# Designing a minibinder for a loop-rich site on a Legionella isomerase

A site made mostly of loops poses a mixed chemical problem. Exposed backbone and polar side chains need hydrogen-bond partners to replace water, while the nonpolar groups among them offer surfaces to cover. Here the target is 5-carboxymethyl-2-hydroxymuconate Delta-isomerase from Legionella, and the binder has 68 residues.

Target sequence: MPLIILEYSNNIYPTPDIKAFFAKIHQLLEKELPTQLSSCKSRCVVHDSFYIGDGSIKNAFTHLAIKIMPGRTVEKKQQVLKEVMDIMNEFFQRYEGSMNLQKSVELMDLDVHYLKDFKSA

Starting binder: PSEFEEELMERFGLPLFDAEQVAHYVDMVKRRGDLRRYNSIREWLRESGVSEKDVEEIVEIAKREVAQ

A model of the two together, with the target as the first chain:
């Protein structure tokens, strides 16, 4: 049940096409984990208050956190991380010439104490 | 670009990226009343090498844009 959170500093502009970004992330996870497309849930938080390194207003960050059901191998997780970073670069690359943008991704297992509401058909 | 962005580019020679950033901060002031963004405009322009005279002139234009 992938839970996906994108965070970035509000000095990133123009805003990337967030829906297209999440759609590509969801399609990647559907194919590569694999997982059900309908189980992927993404959200975005834009931070109005942040401080990075020396505090220059040209310093920016973007961070993507993905939580998945446990059980995938280290090799699979590393493969997926590389592909996720490629998508991050595709959507955020345009800011790198004008800002000091730092990008990061992490892929984590959901806690064993995870419960999803189940609805019968 | 918007008319506001075009004015900044034409009058001050700002690259498109910088004009877009100024407009972005103006939108934050318009939509949220976040007056701290005028200082964000100053910081951005100073770090882009804009003269202090032009920085303050651009901030005054930005204030007029917010008031519309």
């Amino acid at each position: 049940m992938p839970l996906i959170i994108l965070e970035y500093s509000n000095n990133i502009y123009p805003t990337p096409d967030i829906k297209a970004f999440f759609a590509k992330i969801h399609q990647l996870l559907e194919k590569e984990l694999p997982t059900q497309l309908s189980s992927c849930k993404s959200r975005c938080v834009v931070h109005d208050s942040f401080y990075i390194g020396d505090g220059s207003i040209k310093n920016a960050f973007t961070h993507l956190a993905i939580k998945i059901m446990p059980g995938r191998t280290v090799e699979k997780k590393q493969q997926v991380l590389k592909e996720v970073m490629d998508i991050m670069n595709e959507f955020f690359q345009r800011y790198e010439g004008s800002m000091n943008l730092q990008k990061s991704v992490e892929l984590m297992d959901l806690d064993v104490h995870y419960l999803k509401d189940f609805k019968s058909a | 670009p918007s008319e506001f962005e075009e004015e900044l580019m034409e009058r001050f020679g700002l690259p498109l990226f910088d004009a877009e950033q100024v407009a972005h901060y103006v939108d934050m002031v318009k939509r949220r009343g976040d007056l701290r963004r005028y200082n964000s405009i100053r910081e951005w322009l100073r770090e882009s090498g804009v003269s202090e005279k032009d920085v303050e002139e651009i901030v005054e234009i930005a204030k007029r844009e917010v008031a519309q």

All structures and binding changes here come from a computer model assessing predicted interfaces, not from measurement. Every mutation is in the binder, and each variant is compared with the template, the best design so far.

## Helix 3 and the target loop around I57

The binder's S40 grazes the target's I57. What is the binding outcome of S to P at position 40?

Prediction: essentially unchanged binding, so the template stays. Proline also just grazes I57. Elsewhere, the binder's F17 gains contact with target Y95, and its E20 with target P14 and R94, without evident benefit.

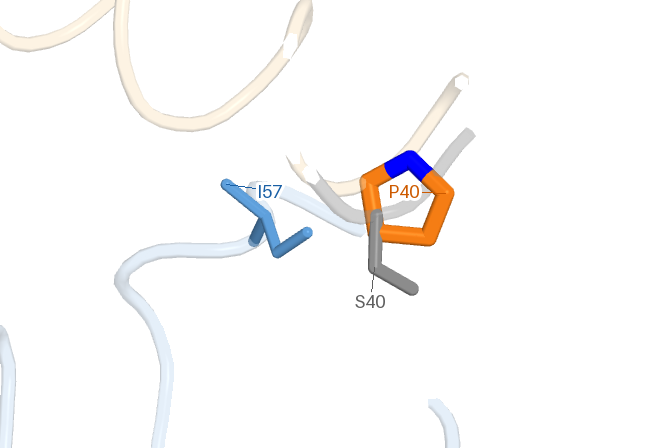
S to P at position 40 near target I57, with the old side chain gray, the new one orange and target residues blue. Each close-up shows one of several predicted models, with close polar atoms joined by dashes; the text counts only contacts that most of the models share.

The binder's E43 rests against target I57. What is E to R at position 43 likely to do to binding?

Prediction: likely nothing, and the template stands. Arginine keeps that contact and hydrogen-bonds to the backbone of target G55. The cost of ordering its long, charged side chain may offset the bond.

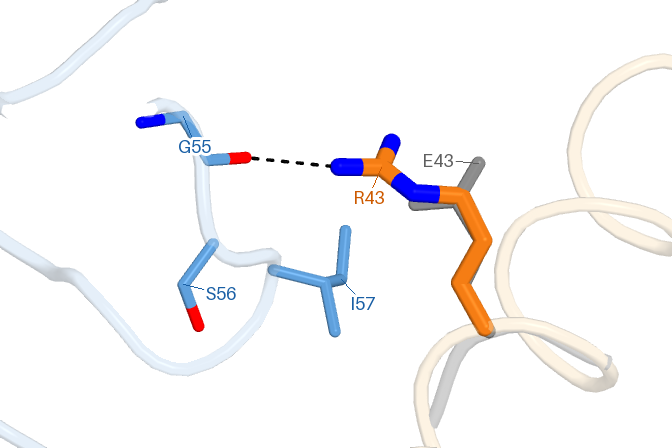
E to R at position 43, with target G55, S56 and I57.

What is the likely effect of E to Q at position 43, replacing the same glutamate beside I57?

Prediction: likely a gain in binding, and this variant becomes the template. Glutamine touches I57 and bonds to the G55 backbone, as arginine does, so the bond alone cannot explain the gain. A neutral amide may sit more comfortably beside nonpolar I57 than either charge.

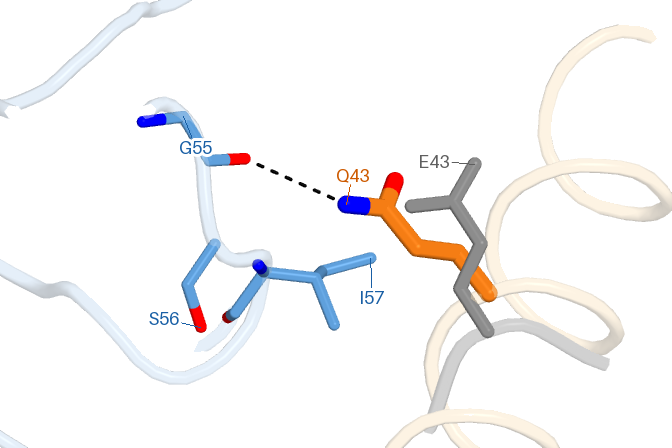
E to Q at position 43, with target G55, S56 and I57.

The binder's W44 lies against target I57, K58 and M99. Does W to Y at position 44 favour binding or disfavour it?

Prediction: it disfavours binding, and tryptophan stays. The model cannot place this variant reliably. Tyrosine's smaller ring probably covers less of this largely nonpolar patch.

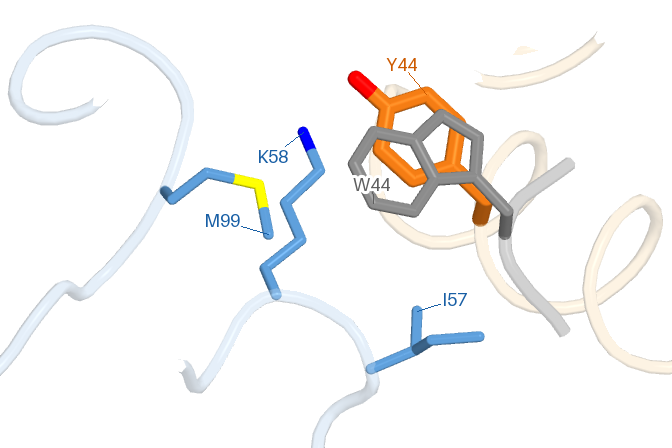
W to Y at position 44, with target I57, K58 and M99.

## Side chains along the target's loops

The binder's E20 leans on target Y13. Does E to F at position 20 affect binding?

Prediction: it doesn't appear to, and the template is kept. Phenylalanine only brushes Y13, so the rings apparently fail to stack usefully.

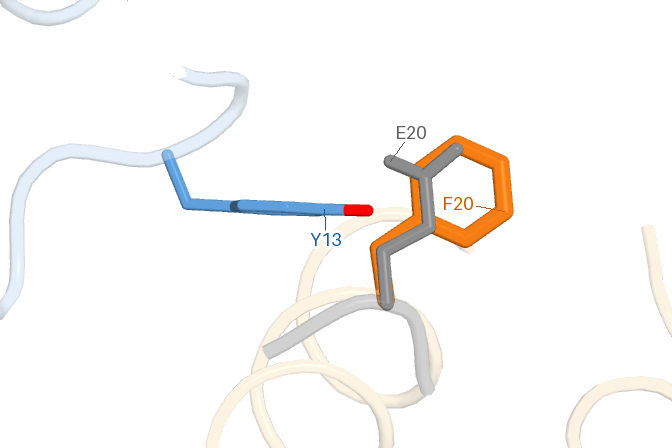
E to F at position 20, with target Y13.

The binder's E6 has no lasting target contact, while its R37 hydrogen-bonds to the backbone of target D48. How would you characterise binding after E to K at position 6 and R to A at position 37?

Prediction: impaired binding, so neither is kept. Neither new residue holds a target contact, although binder F17 picks up target Y95 and M99, and binder E20 picks up target P14. The lost backbone bond is a plausible cause, but the mutations are not separated.

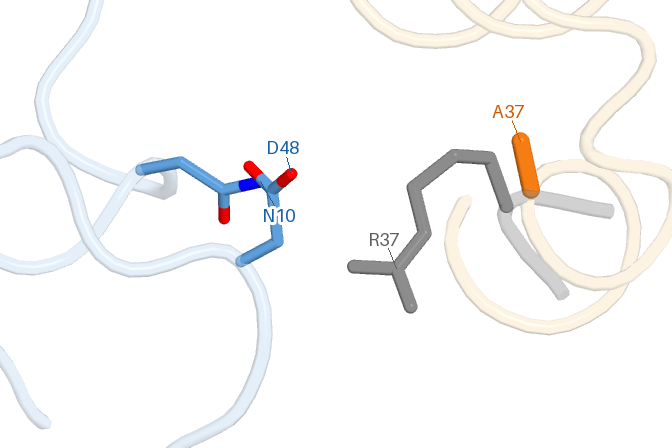
R to A at position 37, with target N10 and D48.

The binder's R36 skims target S49. Its E47 nestles against target S56, hydrogen-bonding to that residue and to the I57 backbone. What are R to Y at position 36 and E to R at position 47 likely to do together?

Prediction: likely diminish binding greatly, and both are discarded. No dependable arrangement of the complex emerges, and this pair alone cannot show which mutation matters.

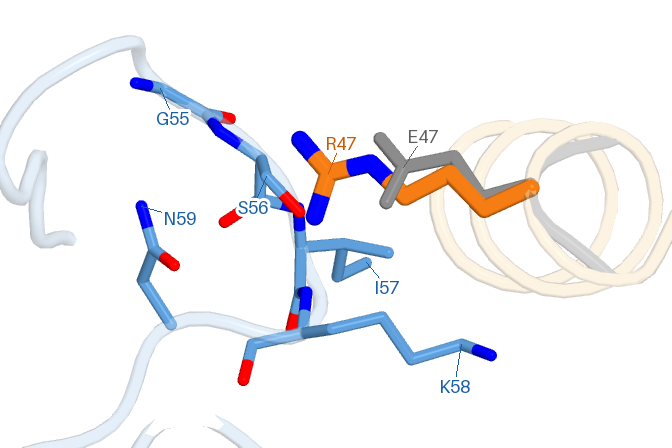
E to R at position 47, overlaid on the earlier design's pose, with target S56, I57 and K58.

What is the likely effect of E to R at position 47 alone, replacing the glutamate bonded to S56 and I57?

Prediction: likely a large loss in binding, so glutamate stays. The pose is again uncertain, and this mutation suffices to account for the previous loss. Arginine's side chain cannot accept hydrogen bonds as a carboxylate does, and it may be repelled by target K58.

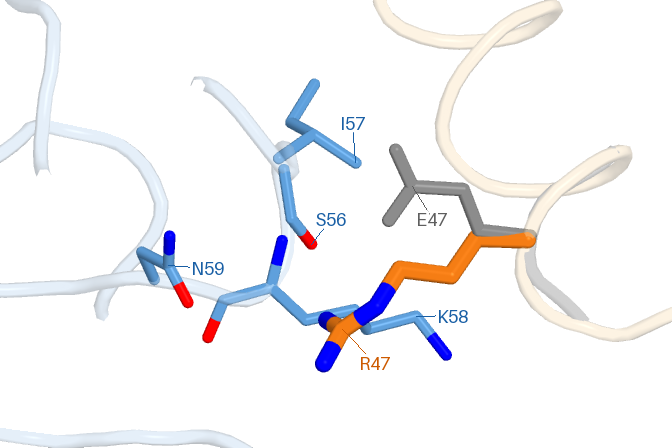
E to R at position 47 alone, overlaid on the earlier design's pose, with target S56, I57 and K58.

## The surface around target N10, I57 and D48

The binder's Y25 lightly touches target N10, N11 and I57. Does Y to L at position 25 favour binding or disfavour it?

Prediction: it disfavours binding, leaving the template in place. The model finds no trustworthy pose. Tyrosine's shape may matter more than its faint contacts suggest.

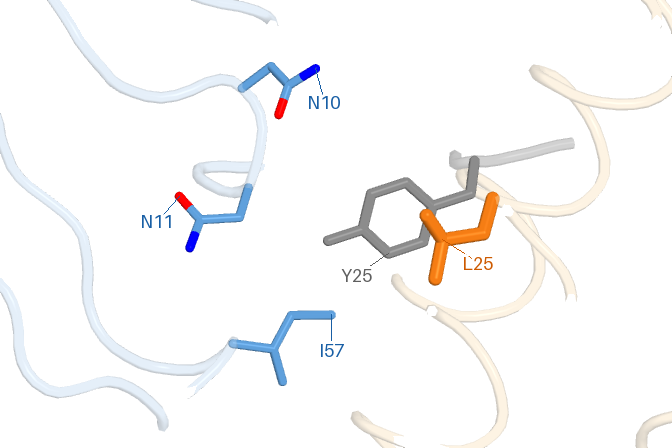
Y to L at position 25, with target N10, N11 and I57.

The binder's S40 still only grazes target I57. Does S to D at position 40 affect binding?

Prediction: it seems to. Binding improves, and this variant is the new template. Aspartate sits more fully against I57 than serine or proline does. That closer fit may help, though the contacts reveal no role for the charge.

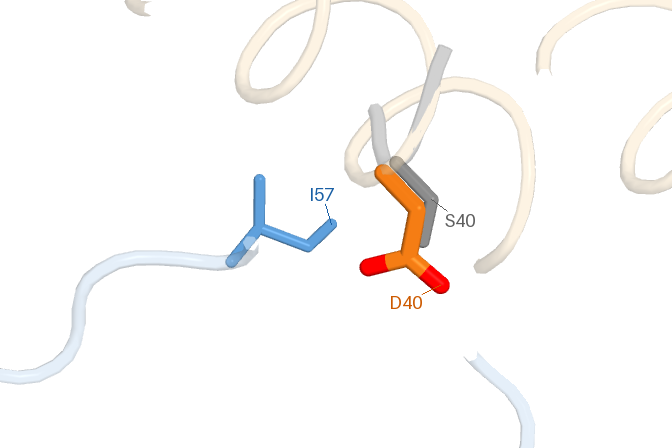
S to D at position 40, with target I57.

What is the binding outcome of Y to W at position 25, where tyrosine skims target N10, N11 and I57?

Prediction: impaired binding, so tyrosine remains. Tryptophan presses more firmly on N11 and I57, so the contacts do not explain the loss. With both a smaller and a larger residue faring worse, the space may fit tyrosine closely.

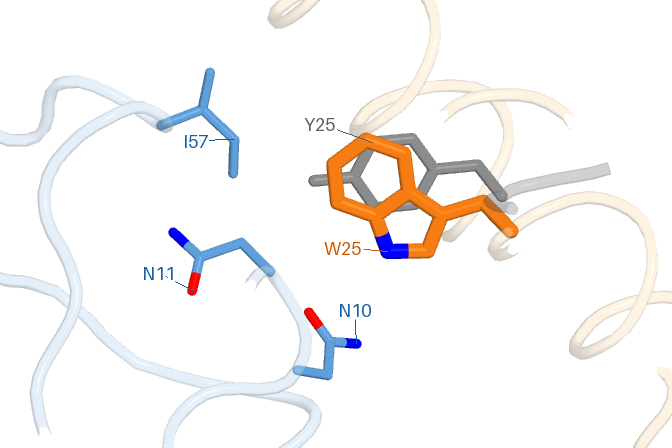
Y to W at position 25, with target N10, N11 and I57.

The binder's E5 makes no steady target contact, and its R32 forms a salt bridge with target D48. What are E to V at position 5 and R to K at position 32 likely to do to binding?

Prediction: likely enhance it, and both enter the template. Valine has no steady contact either, and lysine preserves the salt bridge. The contacts leave the gain unexplained, and neither mutation can take sole credit.

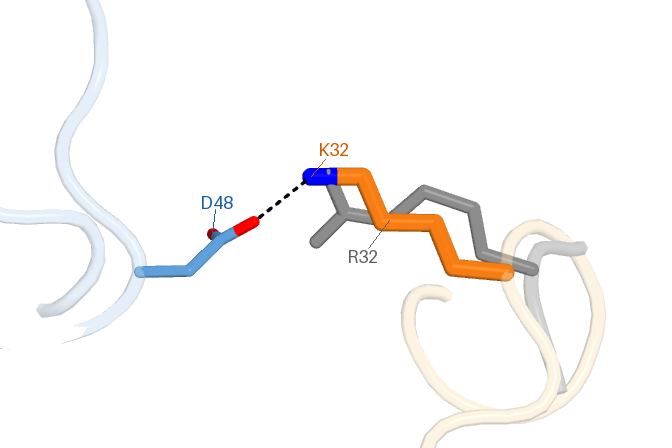
R to K at position 32, with target D48.

The binder's F17 rests on target S98, and its D40 on target I57. What is the likely effect of F to I at position 17 with D to Q at position 40?

Prediction: likely a loss in binding, so the template is unchanged. Isoleucine scarcely reaches S98, and glutamine trades I57 for a hydrogen bond to target N10. Binder R37 gains a salt bridge to target D48, and binder E47 settles against I57. Looser packing at either mutated position could outweigh these additions.

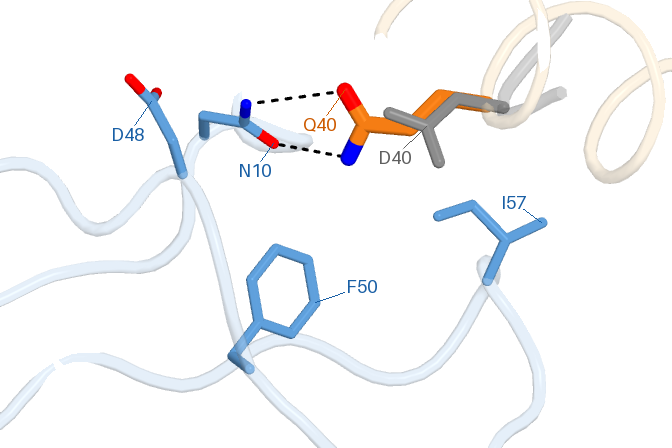
D to Q at position 40, with target N10, D48, F50 and I57.

The binder's Y25 brushes target N10, N11 and I57, and its R37 bonds to the target's D48 backbone. Do Y to F at position 25 and R to A at position 37 favour binding or disfavour it?

Prediction: they strongly disfavour it, and neither is carried forward. The complex cannot be modelled with confidence. Losing tyrosine's hydroxyl, arginine's backbone bond or both may be responsible.

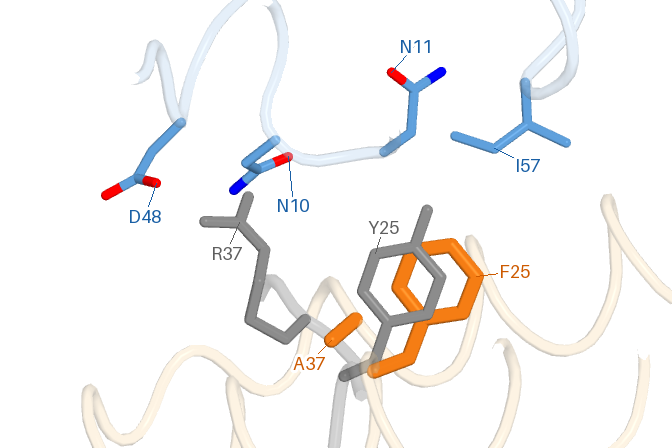
Y to F at position 25 and R to A at position 37, with target N10, N11, D48 and I57.

## Helix 2 against target N10 to Y13

The binder's Q21 hydrogen-bonds to the backbone of target N11. Does Q to M at position 21 affect binding?

Prediction: it seems to. Binding improves, making this variant the template. Methionine lies against target N11 and Y13, and binder E20 regains contact with Y13, while binder W44 loses target M99. A flexible nonpolar chain beside the aromatic ring is probably worth more than the exposed hydrogen bond.

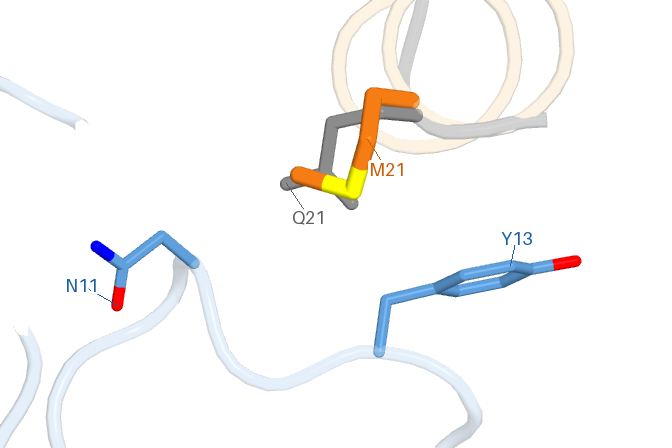
Q to M at position 21, with target N11 and Y13.

The binder's H24 bonds to the backbone of target N10 and rests against target Y13. How would you characterise binding after H to K at position 24?

Prediction: severely impaired binding, so histidine stays. Lysine still touches Y13, as binder F17 now does, but the N10 bond is gone. Histidine's compact ring probably supplies packing and a well-aimed hydrogen bond together.

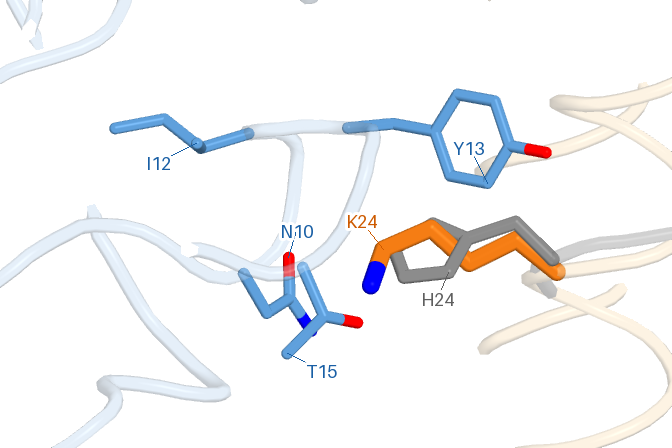
H to K at position 24, with target N10, I12, Y13 and T15.

## The whole interface

The best design carries V5, M21, K32, D40 and Q43. It is predicted to bind far better than the starting binder, with a confidently modelled interface.

Final binder: PSEFVEELMERFGLPLFDAEMVAHYVDMVKRKGDLRRYNDIRQWLRESGVSEKDVEEIVEIAKREVAQ

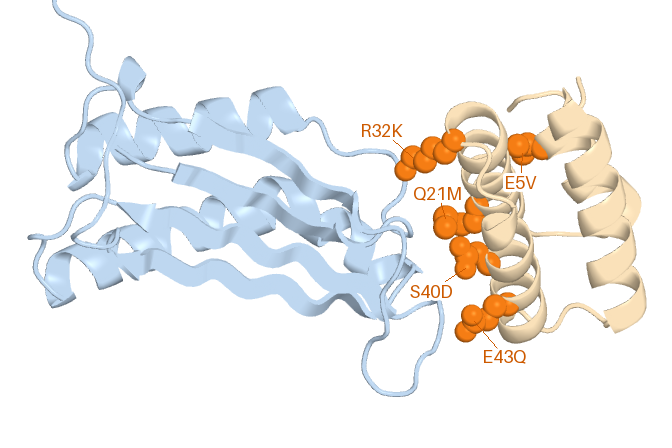
The final complex, with the target pale blue, the binder pale orange and side chains that differ from the start as orange spheres.

On binder helix 2, the predictions favour nonpolar methionine at 21 against target N11 and Y13, histidine at 24 bonding to the N10 backbone, and tyrosine at 25. The best design also keeps F17 on target S98 and places K32 and R37 by target D48, though none of these is tested alone. Binder D34 lies near that same negative charge, a possible repulsion left unexplored.

On helix 3, the predictions favour surrounding target I57 with a short aspartate at 40, a neutral amide at 43 that reaches the G55 backbone, and tryptophan's broad ring at 44. Position 47 appears to need a hydrogen-bond acceptor such as glutamate for target S56 and the I57 backbone. The modelled results argue most strongly against arginine at 47 and lysine at 24, and also against shrinking W44 or resizing Y25.